Designing a minibinder against a Toprim domain protein

The site on this Toprim domain-containing protein from Pseudidiomarina posed a problem of mixed chemistry. Its helices exposed leucine, valine and aromatic side chains among polar ones, and its loops carried both acidic and basic residues. A binder had to cover the nonpolar surface without leaving those polar groups short of partners.

Target sequence: MTDQAASLRAWAAKQERPNEIQDTVPATNADAAKRTVMVLDNTPAGSVKATENYTNVFTRWADQGRKWVGSPAQWQFVQVGPNHPELTDIAQQCRYWAIWIDNDLDGFKRAYTCLKALAATGQVKQVLALHEPIRSRRGLLSNLQQVAQNYFDLQLLVFSD

Starting binder, 63 residues: SRERLTPEQRAAALRAAMAFRRGGRRFIRENRRLAREDPEEFEWVARQYLINYLIFLDLYRNS

Here is the predicted structure of the unmutated complex.
Amino acid sequence: MTDQAASLRAWAAKQERPNEIQDTVPATNADAAKRTVMVLDNTPAGSVKATENYTNVFTRWADQGRKWVGSPAQWQFVQVGPNHPELTDIAQQCRYWAIWIDNDLDGFKRAYTCLKALAATGQVKQVLALHEPIRSRRGLLSNLQQVAQNYFDLQLLVFSD
Amino acid sequence: SRERLTPEQRAAALRAAMAFRRGGRRFIRENRRLAREDPEEFEWVARQYLINYLIFLDLYRNS
Repeated sequence: MTDQAASLRAWAAKQERPNEIQDTVPATNADAAKRTVMVLDNTPAGSVKATENYTNVFTRWADQGRKWVGSPAQWQFVQVGPNHPELTDIAQQCRYWAIWIDNDLDGFKRAYTCLKALAATGQVKQVLALHEPIRSRRGLLSNLQQVAQNYFDLQLLVFSD
Repeated sequence: SRERLTPEQRAAALRAAMAFRRGGRRFIRENRRLAREDPEEFEWVARQYLINYLIFLDLYRNS
């Protein structure tokens, strides 16, 4: 509870200054500079899970008064699969990560696979959980949090309290 | 690479996997009424046991 709030502020602060990742796209203005979150999403091929889903989560959190979100428009999301052949190289260059957790039981197994893939890179310490509201399934999120912390040395940040 | 659990962590993962397997079998055996009266909730709970069993078994086997 209280520890997660401090962790969320620290996570948000890292997102504001990702200057070690210098893929200098020819940006046309400074207002286009957004905070980038890499999202591992192991949804089956052909799923229409798009960055719109991730943005909708941030919008819902902003509407709930979570101040660290700020404006949802200041965030951009880049989806990557857990089996990406260069995942470790990406994790060396990108500091901010999330996983997408579908609202079904197989979604939790896929989320575990994503956590395991991130842990195997050795480069990620904090991971944001992106999910739709899960009122009757909170025990599974808590179990994933415990697995991440106790077995992967990862802090899975969950906001559905 | 830090892919190794300690022997204690490996033992704990295996114990957790077996506890979820036993709990799931017990739940199925003891909740036949729930299976008739609310099959969606019964399936959800039974599958929670299965998914946790598979996760902790994977931790044990791949560490």

All structures described here were modeled, and the effects on binding are estimates that have not been tested by experiment. The starting binder laid its third helix along the site, with W44 near the target's loops and F56 and L59 beside target Y151. Each trial introduced mutations into the template, meaning the best design up to that point, and was judged against it.

Trial 1. The L5I, W44L, R47F variant was predicted to bind the target far more weakly. In the template, L5 had rested against target Y151, W44 had covered target L105, R137 and L140, and R47 had contacted target L105 while forming a salt bridge with D106. The variant could not be placed reliably, so its contacts were unknown. Losing the broad indole ring or the positive charge could have been costly, but the effects were not separable.

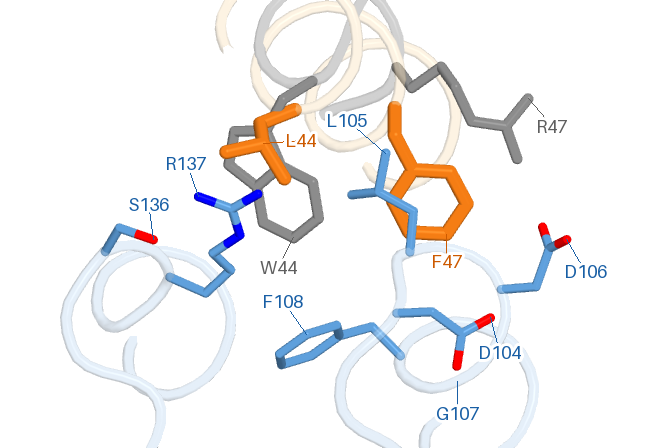
R47F and W44L near target L105, D106 and R137, with the variant overlaid on the template's pose; old side chains are gray, new ones orange and target residues blue. Throughout, dashed lines are the polar contacts of just the one model drawn; the text follows the consensus of the predictions, so the two can differ.

Trial 2. Applied to the template, I55V and F56L disfavored binding in the model. Binder I55 had lain against target Y112, and F56 against target V147 and Y151. No dependable binding mode emerged. Both replacements were hydrophobic but smaller, and may have left this nonpolar patch underfilled.

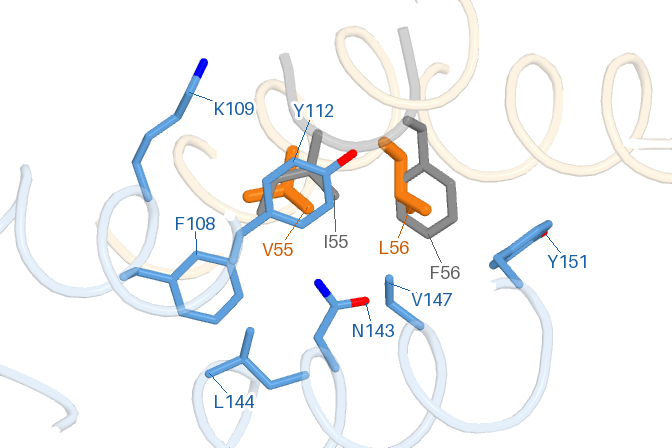
I55V and F56L beside target Y112, V147 and Y151.

Trial 3. Put simply, I51F, F56M and D58V were expected to make the binder stick far less tightly. Binder I51 had touched target L105, while D58 had made a hydrogen bond to target Y112 and a salt bridge with K116. Valine could supply neither bond, phenylalanine added bulk at 51, and methionine removed the ring at 56. With the variant's position uncertain, any of these could have been responsible.

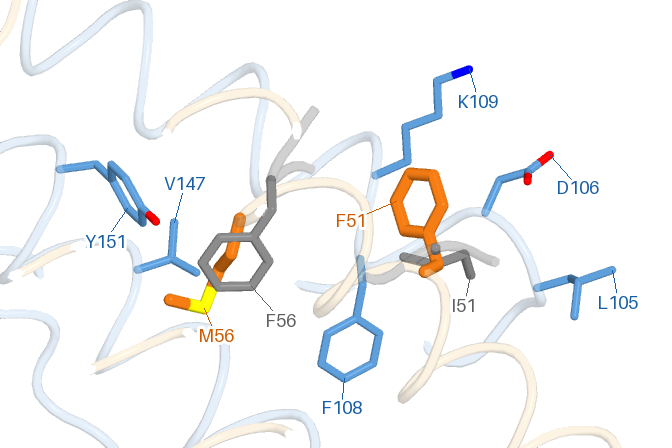
F56M and I51F with target L105, K109, V147 and Y151.

Trial 4. Introduced into the binder, L5G and L54F left the predicted affinity about the same. Glycine gave up the contact between L5 and target Y151, while F54 leaned against target K109, which leucine had only grazed. Either both contacts mattered little or the loss and gain offset each other. The template was kept.

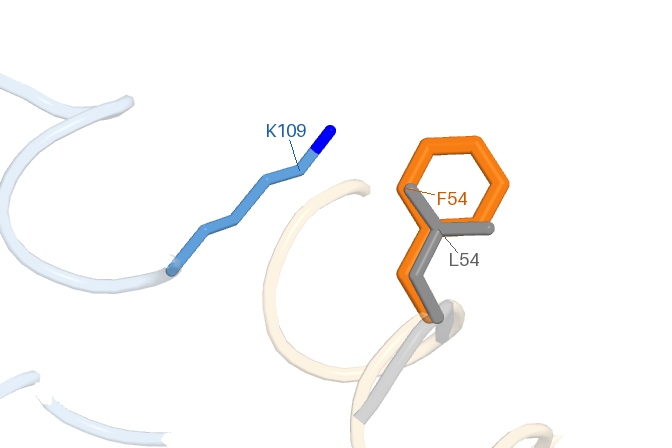
L54F next to target K109.

Trial 5. The Q48D, I51V, L54Q variant probably bound about as well as the template, according to the model. Binder D48 still touched target L140, V51 reached target K109 as well as L105, and Q54 formed a hydrogen bond with K109. Lysine offers both a hydrocarbon stem and a charged tip, which may explain why it accepted nonpolar and polar neighbors at 54. These mutations were not carried forward.

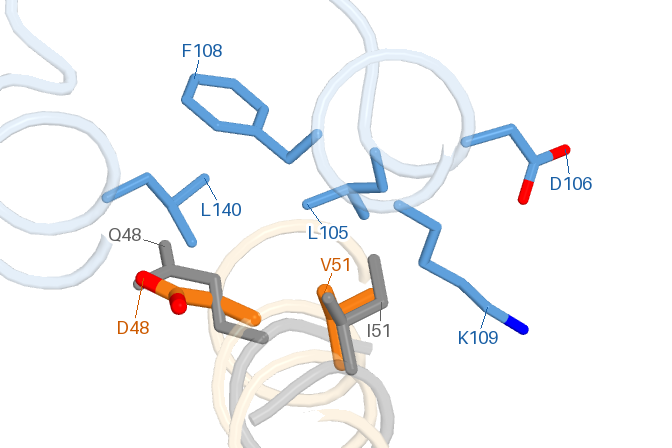
I51V and Q48D near target L105, K109 and L140.

Trial 6. Applied to the template, F56I strongly disfavored binding in the prediction. The contact of F56 with target V147 and Y151 gave way to no credible complex. Because this mutation stood alone, it showed that hydrophobicity at 56 was insufficient. A flat ring probably covered the patch in a way that branched isoleucine could not, which would also fit the leucine and methionine variants of trials 2 and 3.

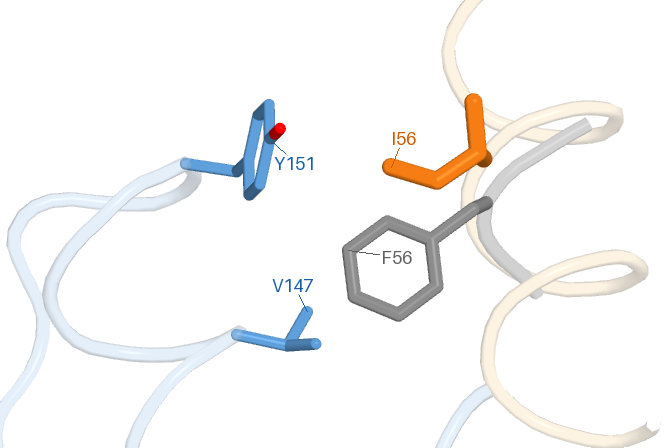
F56I facing target V147 and Y151.

Trial 7. Together, Q9E, R47Q and L59V made the binder stick less tightly in the model. Binder Q9 had bonded to the backbone of target N150, R47 had paired with target D106, and L59 had nestled among target Y112, V147, Y151 and F152. The variant had no well-defined placement. Glutamate lacks the amide hydrogen bond donor, glutamine lacks the charge, and valine has less reach, so each mutation offered a plausible cause.

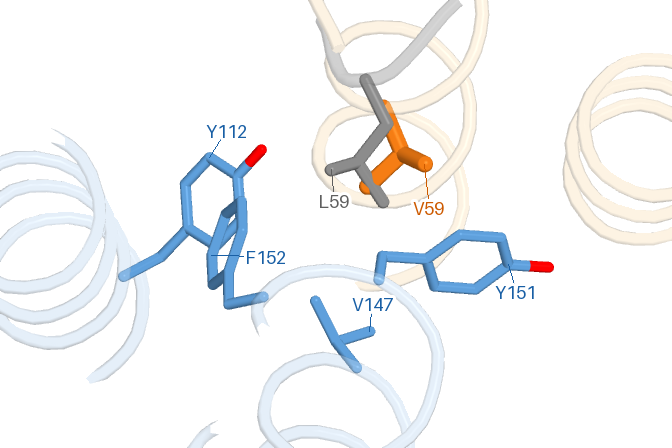
L59V among target Y112, V147, Y151 and F152.

Trial 8. Introduced into the binder, F20K, F56L and D58N severely compromised the computed affinity. Binder F20 had only brushed target N143, but the other mutations removed the ring beside target V147 and Y151 and the charge opposite target K116. No reliable complex was obtained. Trial 6 made position 56 a likely contributor, without clearing the other two.

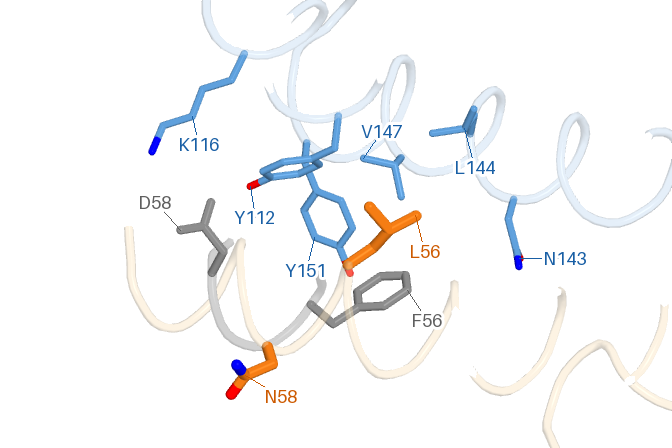
F56L and D58N with target Y112, K116, V147 and Y151.

Trial 9. The R47L, Q48D, D58S variant was predicted to bind much worse. The template's salt bridges from R47 to target D106 and from D58 to target K116 were no longer possible, and the model found no convincing arrangement. Since Q48D, beside target L140, had been tolerated in trial 5, suspicion fell on the mutations at 47 and 58, although neither was tested alone.

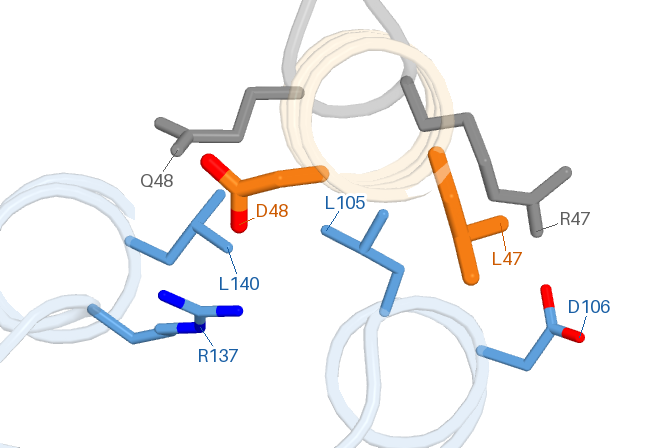
R47L and Q48D near target L105, D106 and L140, with the variant overlaid on the template's pose.

Trial 10. Applied to the template, A12S, R32P and F56Y favored binding in the model, and this variant became the template. The hydroxyl of S12 formed a hydrogen bond with target Y151, which alanine had scarcely reached. Binder Y56 preserved the aromatic contact with target V147 and Y151, while position 32 had no persistent target contact before or after. The new bond may have helped, but the gain belonged to the set as a whole.

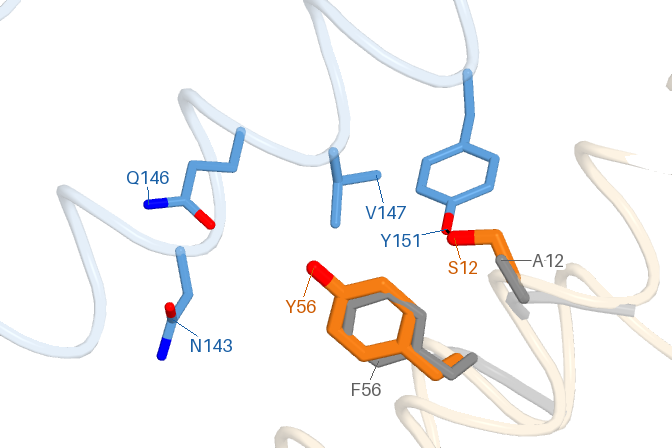
F56Y and A12S beside target V147 and Y151.

Trial 11. Put simply, N52M was predicted to make the binder stick more tightly, and it was carried forward. Asparagine had hydrogen-bonded to target N143; methionine gave up that bond but lay against both N143 and L140. Elsewhere, binder W44 gained a hydrogen bond to target S136, and Q48 gained one to its backbone. A flexible nonpolar side chain evidently suited the surface near L140, perhaps also letting the helix settle closer to the loop.

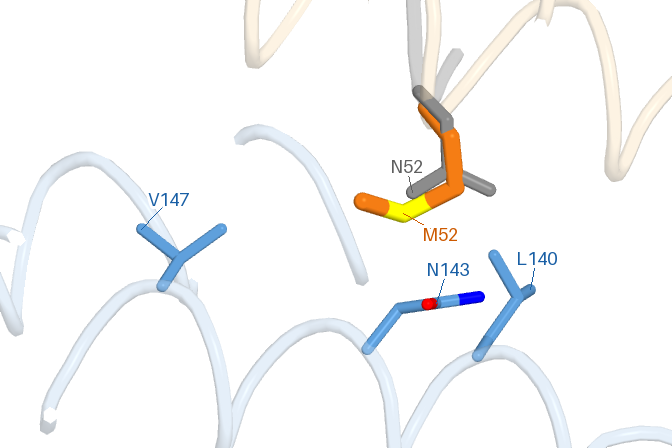
N52M with target L140, N143 and V147.

Trial 12. Introduced into the binder, L54V essentially conserved the predicted affinity. Valine, like leucine, made only glancing contact with target K109. Together with trials 4 and 5, this suggested that 54 was a permissive position at the rim of the interface. The template retained L54.

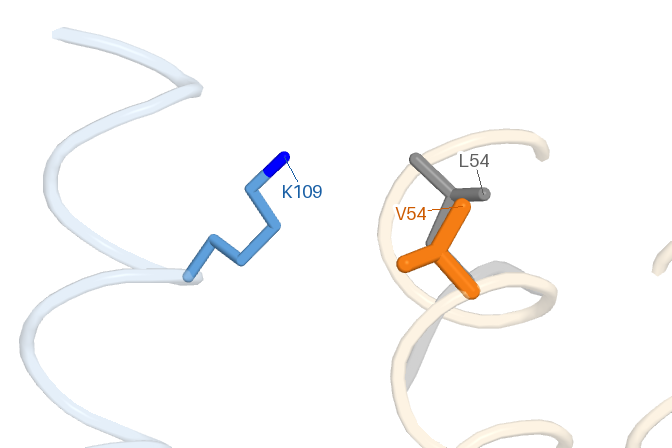
L54V next to target K109.

Trial 13. The Y56F, N62S variant probably bound better, by the model's estimate, and became the template. Binder F56 held the same target partners, V147 and Y151, and S62 came lightly against target K116, where asparagine had made no lasting contact. Binder E43 and Q48 gained contacts with target L105, the latter through a bond to its backbone, and I51 met target K109, while W44 lost its hold on target S136. The tyrosine hydroxyl at 56 thus appeared dispensable, although these scattered changes did not reveal which mutation helped.

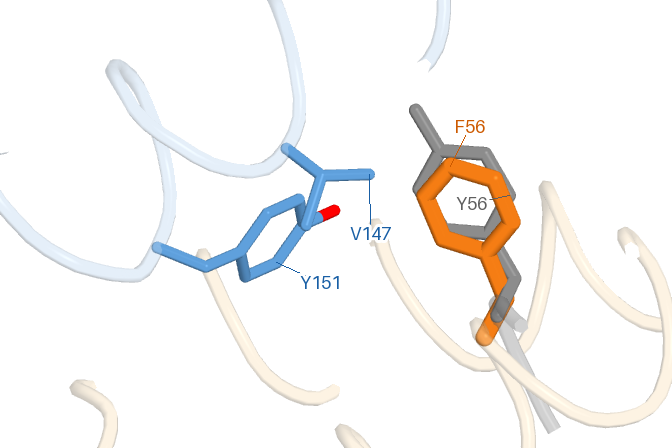
Y56F facing target V147 and Y151.

Trial 14. Applied to the template, S1M, R2F and W44D disfavored predicted binding. The new N-terminal side chains merely skimmed the target, M1 at T121 and G122, and F2 at A119, G122 and F152. Binder D44 formed a salt bridge with target R137 but gave up the tryptophan's coverage of L105, R137 and L140. The contacts just gained by E43 and I51 disappeared, and Q48 touched target L105 without its backbone bond. An exposed ion pair was probably poor compensation for a large buried ring.

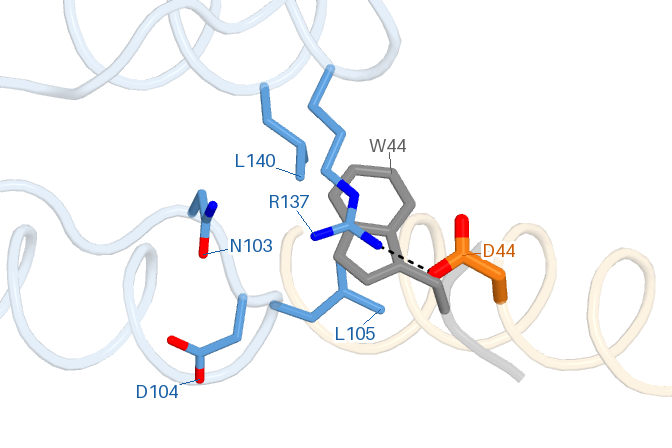
W44D near target L105, R137 and L140.

Trial 15. Together, S12A, I51V and L59F were expected to make the binder stick far less tightly. They removed the hydroxyl bonded to target Y151, shortened the side chain against target K109, and enlarged the one among target Y112, V147, Y151 and F152. The variant could not be positioned with confidence. Alanine at 12 and valine at 51 had both been accommodated earlier, so crowding by F59 was a reasonable but unproven explanation.

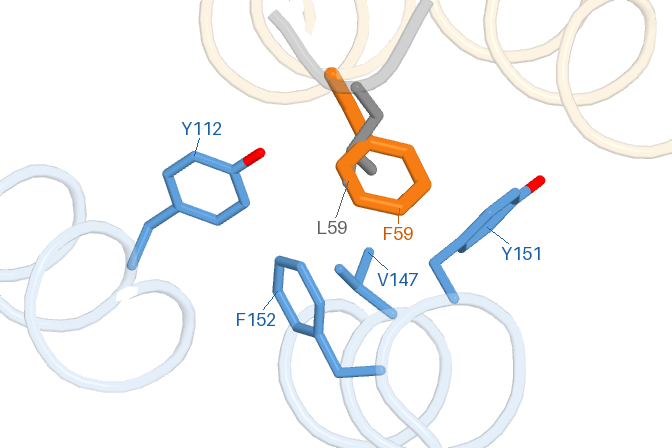
L59F among target Y112, V147, Y151 and F152.

Trial 16. Introduced into the binder, S12A, L34Q and E41H improved the computed affinity, and all were retained. Binder A12 exchanged the hydrogen bond to target Y151 for nonpolar contact. Q34 bonded to target S136, where leucine had had no steady partner. H41 lay against target R135 and bonded to its backbone, whereas glutamate had only grazed R137. The binder also shifted: F20 settled onto target L140 and N143, and the A19 backbone bonded to N143, while Q9 lost its contacts with target N150 and Y151, and A13 lost its backbone bond to Y151. Engaging the polar loop plausibly drove the gain, but no single mutation could be credited.

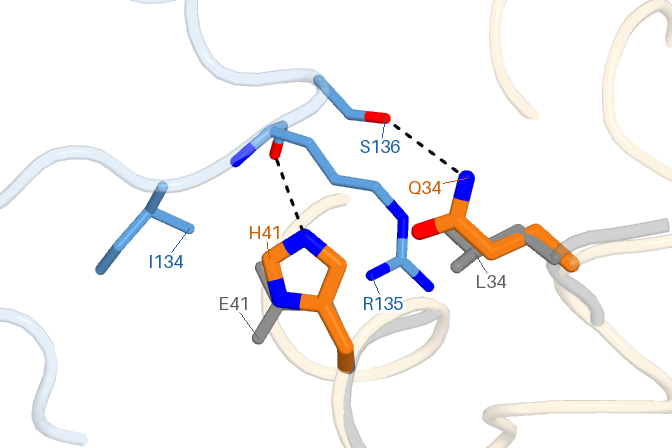
E41H and L34Q beside target I134, R135 and S136, with the previous binder overlaid on the variant's pose.

The trial 16 variant was the best design overall, predicted to bind far better than the start through a confidently modeled interface. Its net mutations were R32P, L34Q, E41H, N52M and N62S.

Final binder: SRERLTPEQRAAALRAAMAFRRGGRRFIRENPRQAREDPEHFEWVARQYLIMYLIFLDLYRSS

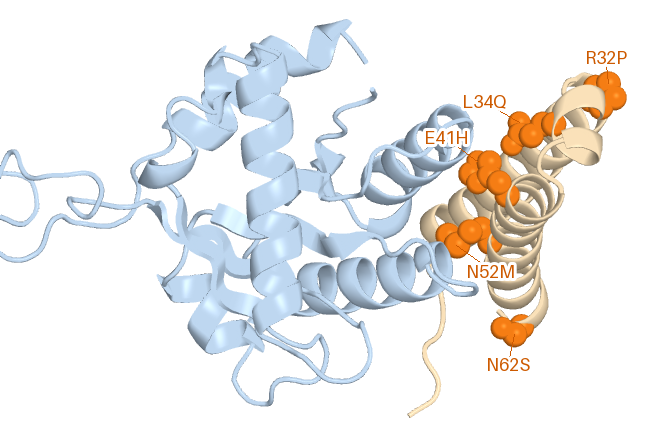
The final complex, with the target pale blue, the binder pale orange and side chains that differ from the start shown as orange spheres.

For this target, the predictions favored a nonpolar face on the binder's third helix. The clearest preferences were an aromatic ring at 56, against target Y112, V147 and Y151, and methionine over asparagine at 52, which finally lay against target F108 and Y112. Binder I55 and L59 extended that face over Y112, and F20 covered target L140, N143 and V147. Tryptophan appeared to suit 44, where it ended against target F108 and R137 and bonded to the backbone of N103 and D104. Around this core, the favored design offered polar partners to the target's loops: Q34 for S136, D38 and H41 for R135, and Q48 for the L105 backbone.

The predictions argued against aliphatic residues at 56 and, less directly, against shrinking 44 or resizing 59. Variants that replaced R47 or D58 also fared poorly, though always alongside other mutations, and the salt bridges of those residues were not part of the final interface. Position 54 accepted varied side chains without an evident gain.